User: The target is a DsrE family protein, with this sequence: MTRSVVVLIRSDPETSHRAVEGVRIALGLASGEHAVEVILTGRAPLLLTPDTDTLVDGEMAEKFLSTLQEFIPPFYIDQESAKEVDLSESDYKTVPLSKKEIAEKIAAAQRFALF

The starting minibinder has this sequence: MLEIAKKIIKGIFNFLEDLFESNPDGFEEYLDILIEFARENFEFLEELFGDENSEEFKKEIKKEFKKELKKALKRLGYPDDADKIVKEAMKELN

The predicted pose of the binder on its target:
């Protein structure tokens, strides 16, 4: 049975392995044919920058993200968080969301996972 | 806004139930994980709706969260521990 799932990552990928763990889980769910949407808040948008050397598990992050993007059309970014991270050189498709839009997207999903 | 929050809470506990269906072992280890899960998700809810700062809204969110946590614990096979887990998880959220 296909389920809709929002995976929201707010952990700081420079200090916590939880951020890459969230990416791995999102990829696993998407590979299992669930309808997955990914929302990045706080410092998590750093996952999408080209410099992964500063990230906890950065090599794994790059591998998982490159595959994950083929299952999800955009990464959703909290618009306030997006102001704090330079994504101008990122190759990933991103769409900014307001706090209200984030709440509405989470509420519409059958499952919500927080990382 | 309260209706949106209730739907989010349902999604939180639907995911929790999926996790437990895949790992039914280790009650004592699960207790600490359940407390942390509840705490993190409730704190996220408060942050997400922080602009809705009425005390009445916060009370309703907390009440609904406690209710759904208790229901999920009973469905997962922890009916005798539900009140204890809810109490422990929520005592740092006052």
């Amino acid at each position: 049975m296909t389920r809709s799932v929002v995976v929201l990552i707010r952990s700081d990928p420079e200090t916590s392995h939880r951020a890459v763990e969230g990416v791995r889980i999102a990829l696993g769910l998407a590979s299992g044919e669930h309808a997955v949407e990914v929302i990045l808040t706080g410092r998590a948008p750093l996952l999408l920058t080209p410099d992964t050397d500063t990230l906890v598990d950065g090599e794994m992050a790059e591998k998982f993200l490159s595959t994950l993007q083929e299952f999800i059309p955009p990464f959703y970014i909290d618009q306030e968080s997006a102001k704090e991270v330079d994504l101008s050189e990122s190759d990933y498709k991103t769409v900014p969301l307001s706090k209200k839009e984030i709440a509405e997207k989470i509420a519409a999903a059958q499952r919500f996972a927080l990382f | 806004m309260l209706e949106i929050a209730k739907k989010i809470i349902k999604g939180i506990f639907n995911f929790l139930e999926d996790l437990f269906e895949s790992n039914p072992d280790g009650f004592e280890e699960y207790l600490d994980i359940l407390i942390e899960f509840a705490r993190e998700n409730f704190e996220f809810l408060e942050e997400l709706f922080g602009d809705e700062n009425s005390e009445e809204f916060k009370k309703e969110i907390k009440k609904e969260f406690k209710k759904e946590l208790k229901k999920a614990l009973k469905r997962l096979g922890y009916p005798d521990d539900a009140d204890k887990i809810v109490k422990e998880a929520m005592k740092e959220l006052n």

Every structure discussed here, and every gain, loss or lack of change, is computed rather than measured.

What does K7F do in the binder's first helix?

Reply: Predicted affinity falls sharply with K7F. The original lysine lies against target A107, whereas the variant cannot be placed reliably on the target. A flexible side chain may suit this spot better than a rigid ring, though there are no dependable new contacts to confirm that.

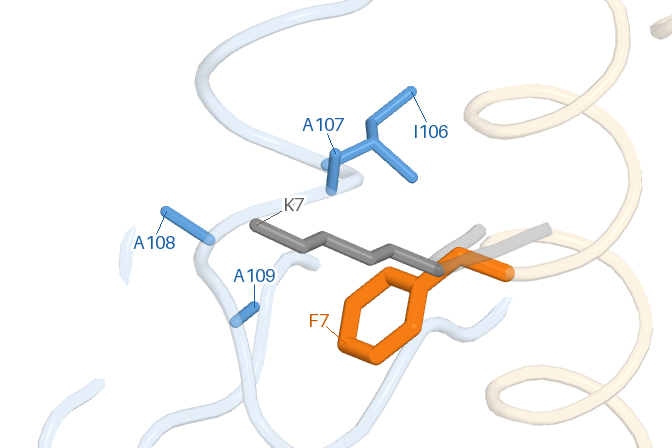
Binder K7F near target I106, A107, A108 and A109, with the old side chain gray, the new one orange and target residues blue. Throughout, dashed lines are the polar contacts of just the one model drawn; only those that persist from model to model count as bonds in the text.

User: What about E40L, in the second helix?

Reply: E40L is computed to be strongly unfavorable. Binder E40 only grazes target R10, R18 and L114, yet with leucine no convincing complex emerges. A negative charge near those arginines may matter more than such light contact suggests.

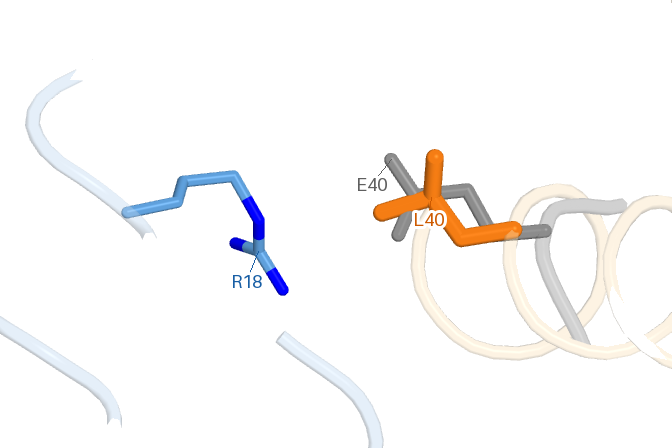
Binder E40L beside target R18.

User: How does the neighboring N41M fare?

Reply: N41M brings a large decrease in predicted affinity. The asparagine brushes target F112 and L114, while methionine brushes only L114. Elsewhere, binder I8 trades target A103 for F112, binder E43 gains a salt bridge to target R10, and binder L48 reaches target K99. These shifts do not readily explain the loss.

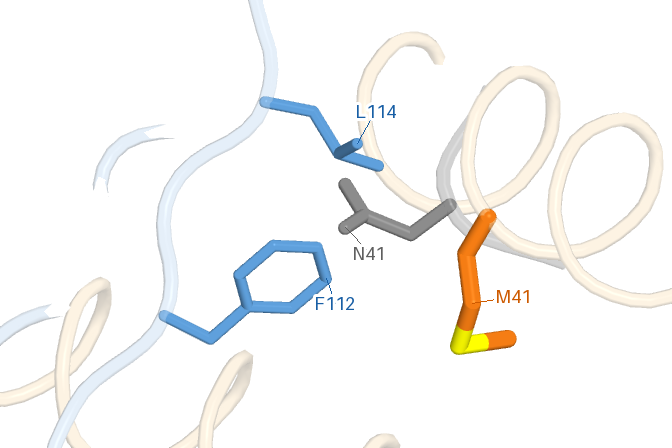
Binder N41M with target F112 and L114.

User: What happens with F44S, farther along that helix?

Reply: Predicted affinity falls steeply. Binder F44 nestles among target L8, R10, I106, F112 and L114, a largely hydrophobic patch, and the serine variant has no well-defined binding mode. A small hydroxyl-bearing side chain probably leaves that patch uncovered.

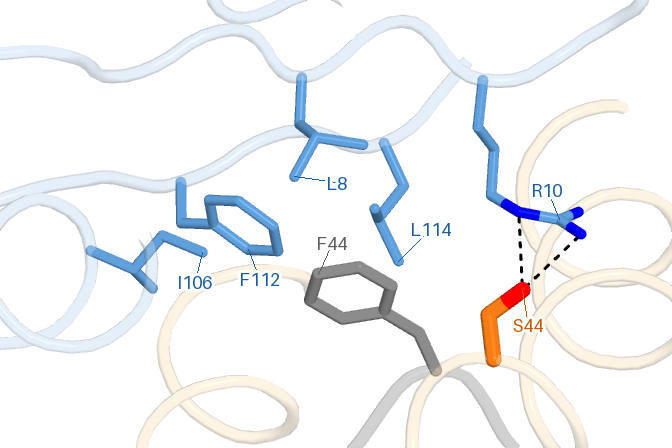
Binder F44S among target L8, R10, I106, F112 and L114.

User: And F44L?

Reply: F44L is also computed to be highly unfavorable, and its position on the target is uncertain. Leucine is hydrophobic but smaller than phenylalanine and not flat, so the patch seems to need the ring's size or shape as well as its nonpolar character.

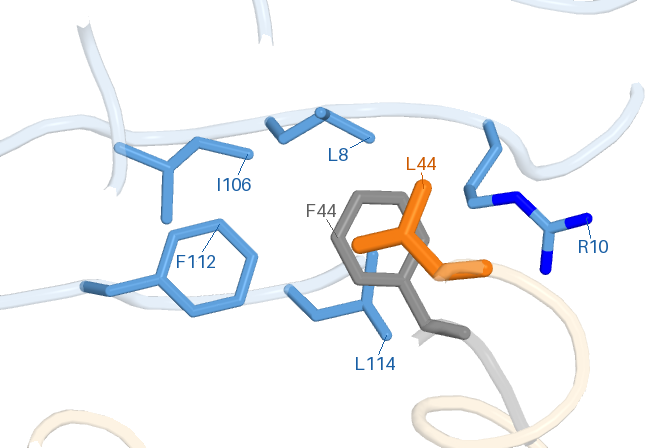
Binder F44L among target L8, R10, I106, F112 and L114.

User: Back at position 40, what does E40H do?

Reply: Predicted affinity decreases greatly. Histidine rests against target L114, which glutamate only skimmed, and binder I8 picks up target F112, so added contact is no guarantee of improvement. Both histidine and leucine remove the negative charge near target R10 and R18, a plausible shared cause of their losses.

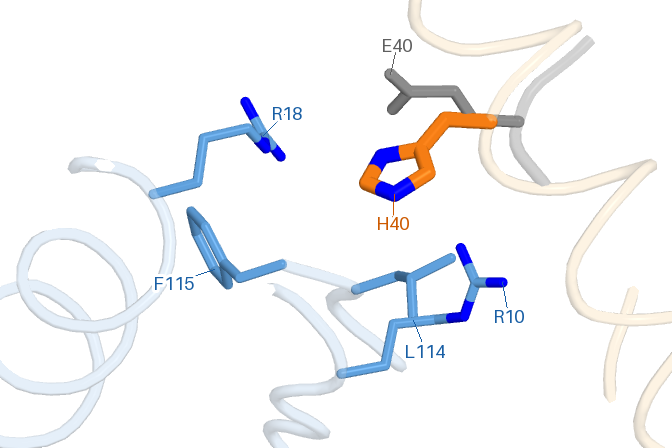
Binder E40H near target R10, R18, L114 and F115.

User: What is the effect of F15N, in the first helix?

Reply: F15N makes predicted affinity fall sharply. The phenylalanine covers target R111, F112 and A113 on a strand, but asparagine hardly reaches R111 and F112. Binder G11 loses its backbone hydrogen bond to target F112, and binder N14 loses its hydrogen bonds to target Q110 and R111. New contacts from binder L48 to target K99 and I102 do not compensate. A large ring at position 15 may help seat the helix against the strand.

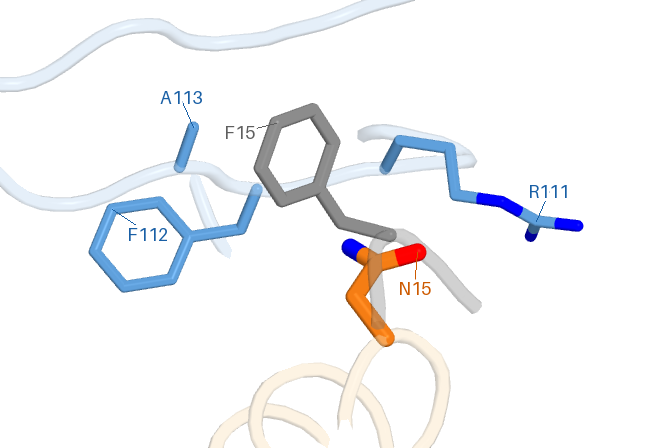
Binder F15N alongside target R111, F112 and A113.

User: How about I12E, one turn earlier?

Reply: I12E is computed to be very unfavorable. Binder I12 leans on target F112, and with glutamate there is no trustworthy arrangement of the two proteins. Shielding a carboxylate from water beside a nonpolar ring is probably costly. The starting design remains the current lead.

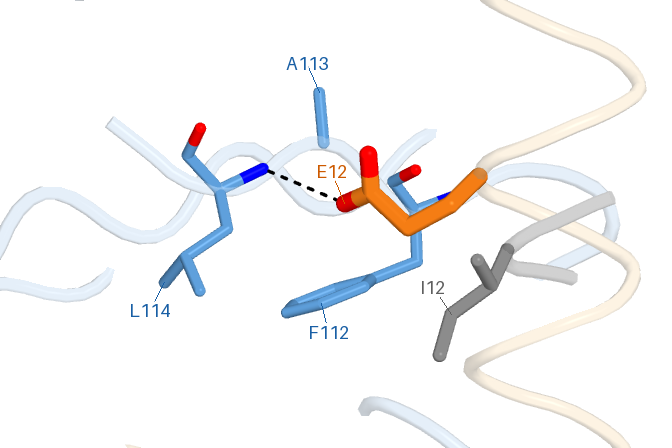
Binder I12E near target F112, A113 and L114.

User: And I12A at the same position?

Reply: Predicted affinity rises, and I12A becomes the current lead. Alanine keeps only a faint contact with target F112, but binder I8 now meets that ring. Binder E40 also gains a backbone hydrogen bond to target R10, and binder L48 contacts target K99. A small, uncharged side chain may let the helices settle more snugly without the penalty of glutamate's charge.

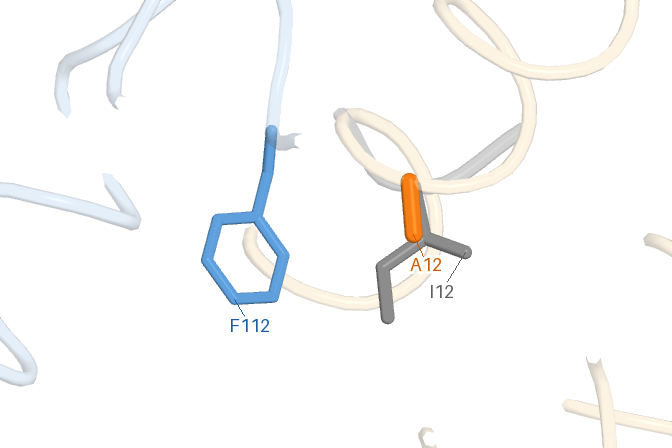
Binder I12A beside target F112.

User: With I12A carried forward, what does F44H do?

Reply: F44H causes a steep fall in predicted affinity. The phenylalanine's fit against target L8, R10, I106, F112 and L114 gives way to an ill-defined complex. Histidine is aromatic but smaller and more polar. Taken with serine and leucine, it suggests that this site needs a ring that is both large and hydrophobic.

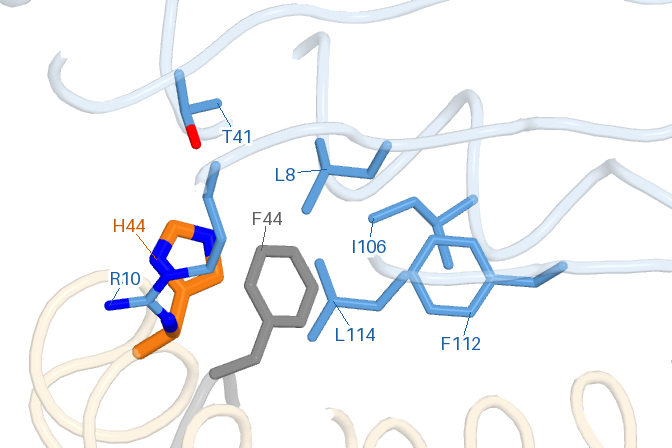
Binder F44H among target L8, R10, T41, I106, F112 and L114.

User: What about F37Y, in the second helix?

Reply: Predicted affinity decreases with F37Y. Binder F37 has no persistent contact with the target, while tyrosine forms a hydrogen bond to the backbone of target F112. Meanwhile, binder N14 loses its bond to the backbone of target Q110. The new bond may not repay that loss and the cost of taking a hydroxyl out of water.

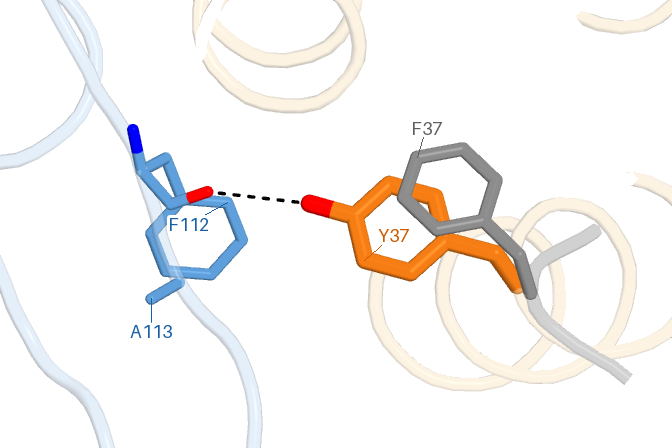
Binder F37Y near target F112 and A113.

User: How does I8Y fare in the first helix?

Reply: I8Y is computed to be strongly unfavorable. In the current lead, I8 fits against target A103, I106 and A107 on a helix and F112 on the strand. The tyrosine variant finds no reliable placement, perhaps because its long, polar-tipped ring cannot fit that nonpolar space.

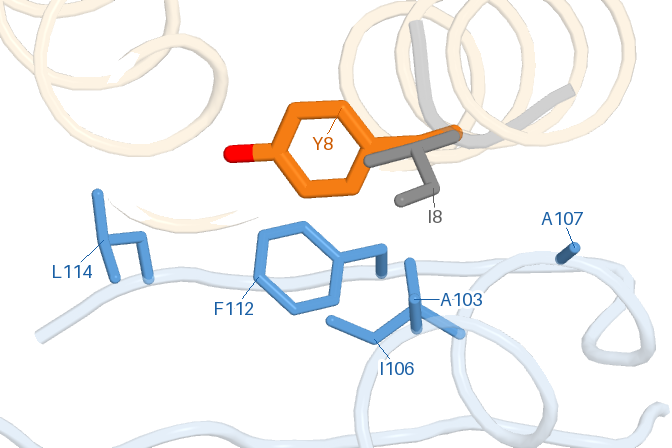
Binder I8Y with target A103, I106, A107, F112 and L114.

User: What does N14G do in that helix?

Reply: Predicted affinity is essentially unchanged, and N14G is not kept. The asparagine lies along target R111 and hydrogen-bonds to the backbone of target Q110. Glycine instead makes a backbone hydrogen bond to R111, while binder I4 gains target A107. These changes may offset one another, leaving the asparagine side chain dispensable.

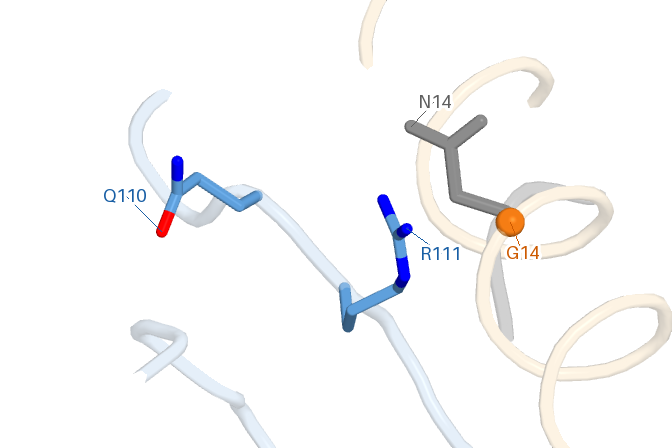
Binder N14G beside target Q110 and R111.

User: And F15W, next to it?

Reply: Predicted affinity increases, so F15W joins I12A in the current lead. Tryptophan retains phenylalanine's contacts with target F112 and A113, gives up R111, and reaches I25 and L29 on a target helix. The larger ring probably buries more hydrophobic surface, which also fits the loss with the small, polar asparagine.

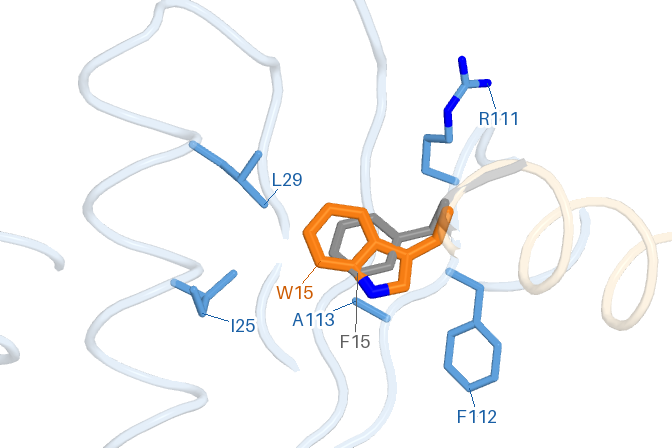
Binder F15W among target I25, L29, R111, F112 and A113.

User: On that background, what about G11K in the first helix?

Reply: G11K is computed to be roughly neutral and is not adopted. Glycine's backbone hydrogen bond to target F112 survives. Lysine adds hydrogen bonds to the backbone of target A107 and A109 and runs along A109, Q110 and R111. The cost of immobilizing a long, charged side chain may cancel those gains.

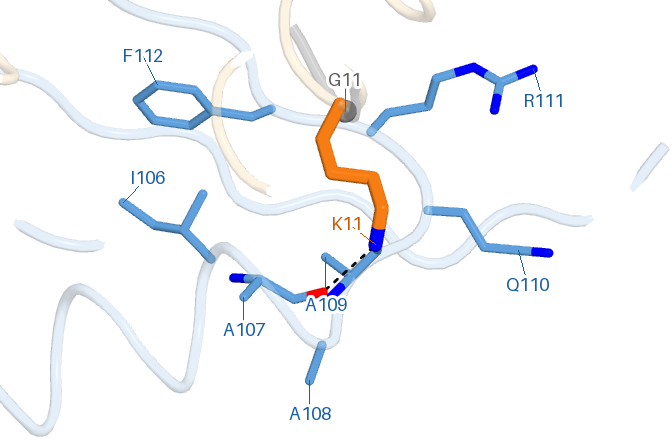
Binder G11K near the target stretch from I106 to F112.

User: What is the effect of Y78F, in a binder loop?

Reply: Predicted affinity holds about level, and the current lead stays as it is. Neither tyrosine nor phenylalanine makes lasting contact with the target here, so the hydroxyl appears to matter little to the interface.

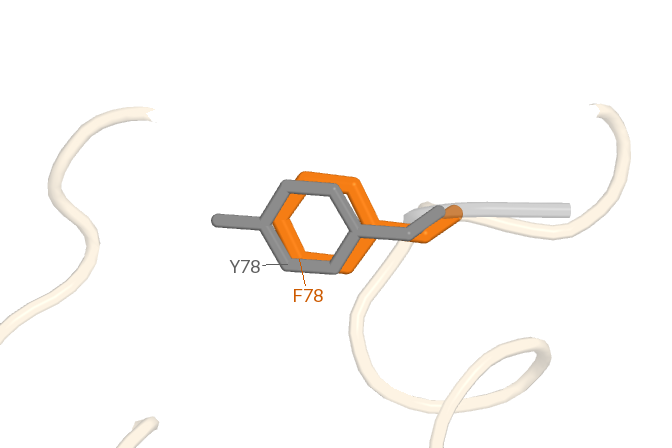
Binder Y78F, with no target residue close enough to be drawn.

User: Which design is best overall?

Reply: The I12A/F15W variant, whose predicted affinity exceeds that of the start and whose interface is modelled with confidence: MLEIAKKIIKGAFNWLEDLFESNPDGFEEYLDILIEFARENFEFLEELFGDENSEEFKKEIKKEFKKELKKALKRLGYPDDADKIVKEAMKELN

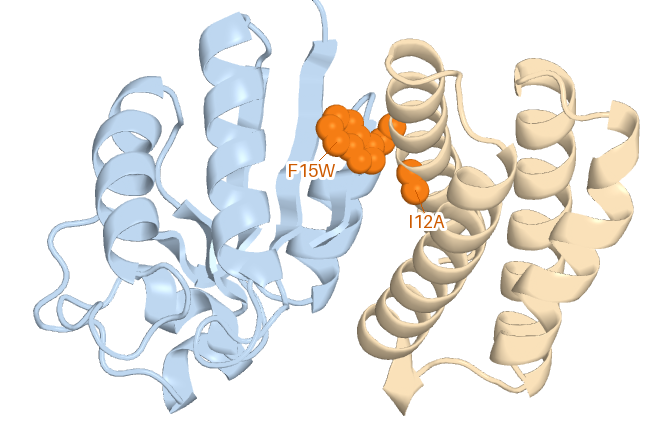
The whole final complex, with the target pale blue, the binder pale orange and the side chains of binder A12 and W15 as orange spheres.

User: What does this target want from a binder?

Reply: The predictions favor well-fitted hydrophobic side chains around target F112. On the binder, that means isoleucine at position 8 against target A103, I106, A107 and F112, tryptophan at 15 extending to target I25 and L29, and phenylalanine at 44 in the patch around target L8, I106 and L114. A small alanine is preferred at 12.

Around this core, they favor keeping the backbone hydrogen bond from binder position 11 to target F112, which both glycine and lysine allow. Acidic residues complement the target's arginines: in the final model, binder D18, E40 and E47 pair with target R111, R18 and R10, respectively, though only E40 is probed by substitution.

The predictions disfavor smaller or more polar replacements for the binder's rings at 15 and 44, loss of the acid at 40, glutamate at 12, and aromatic bulk at 7 or 8. Methionine at 41 and tyrosine at 37 also lower predicted affinity, even though each brings new contacts to the interface.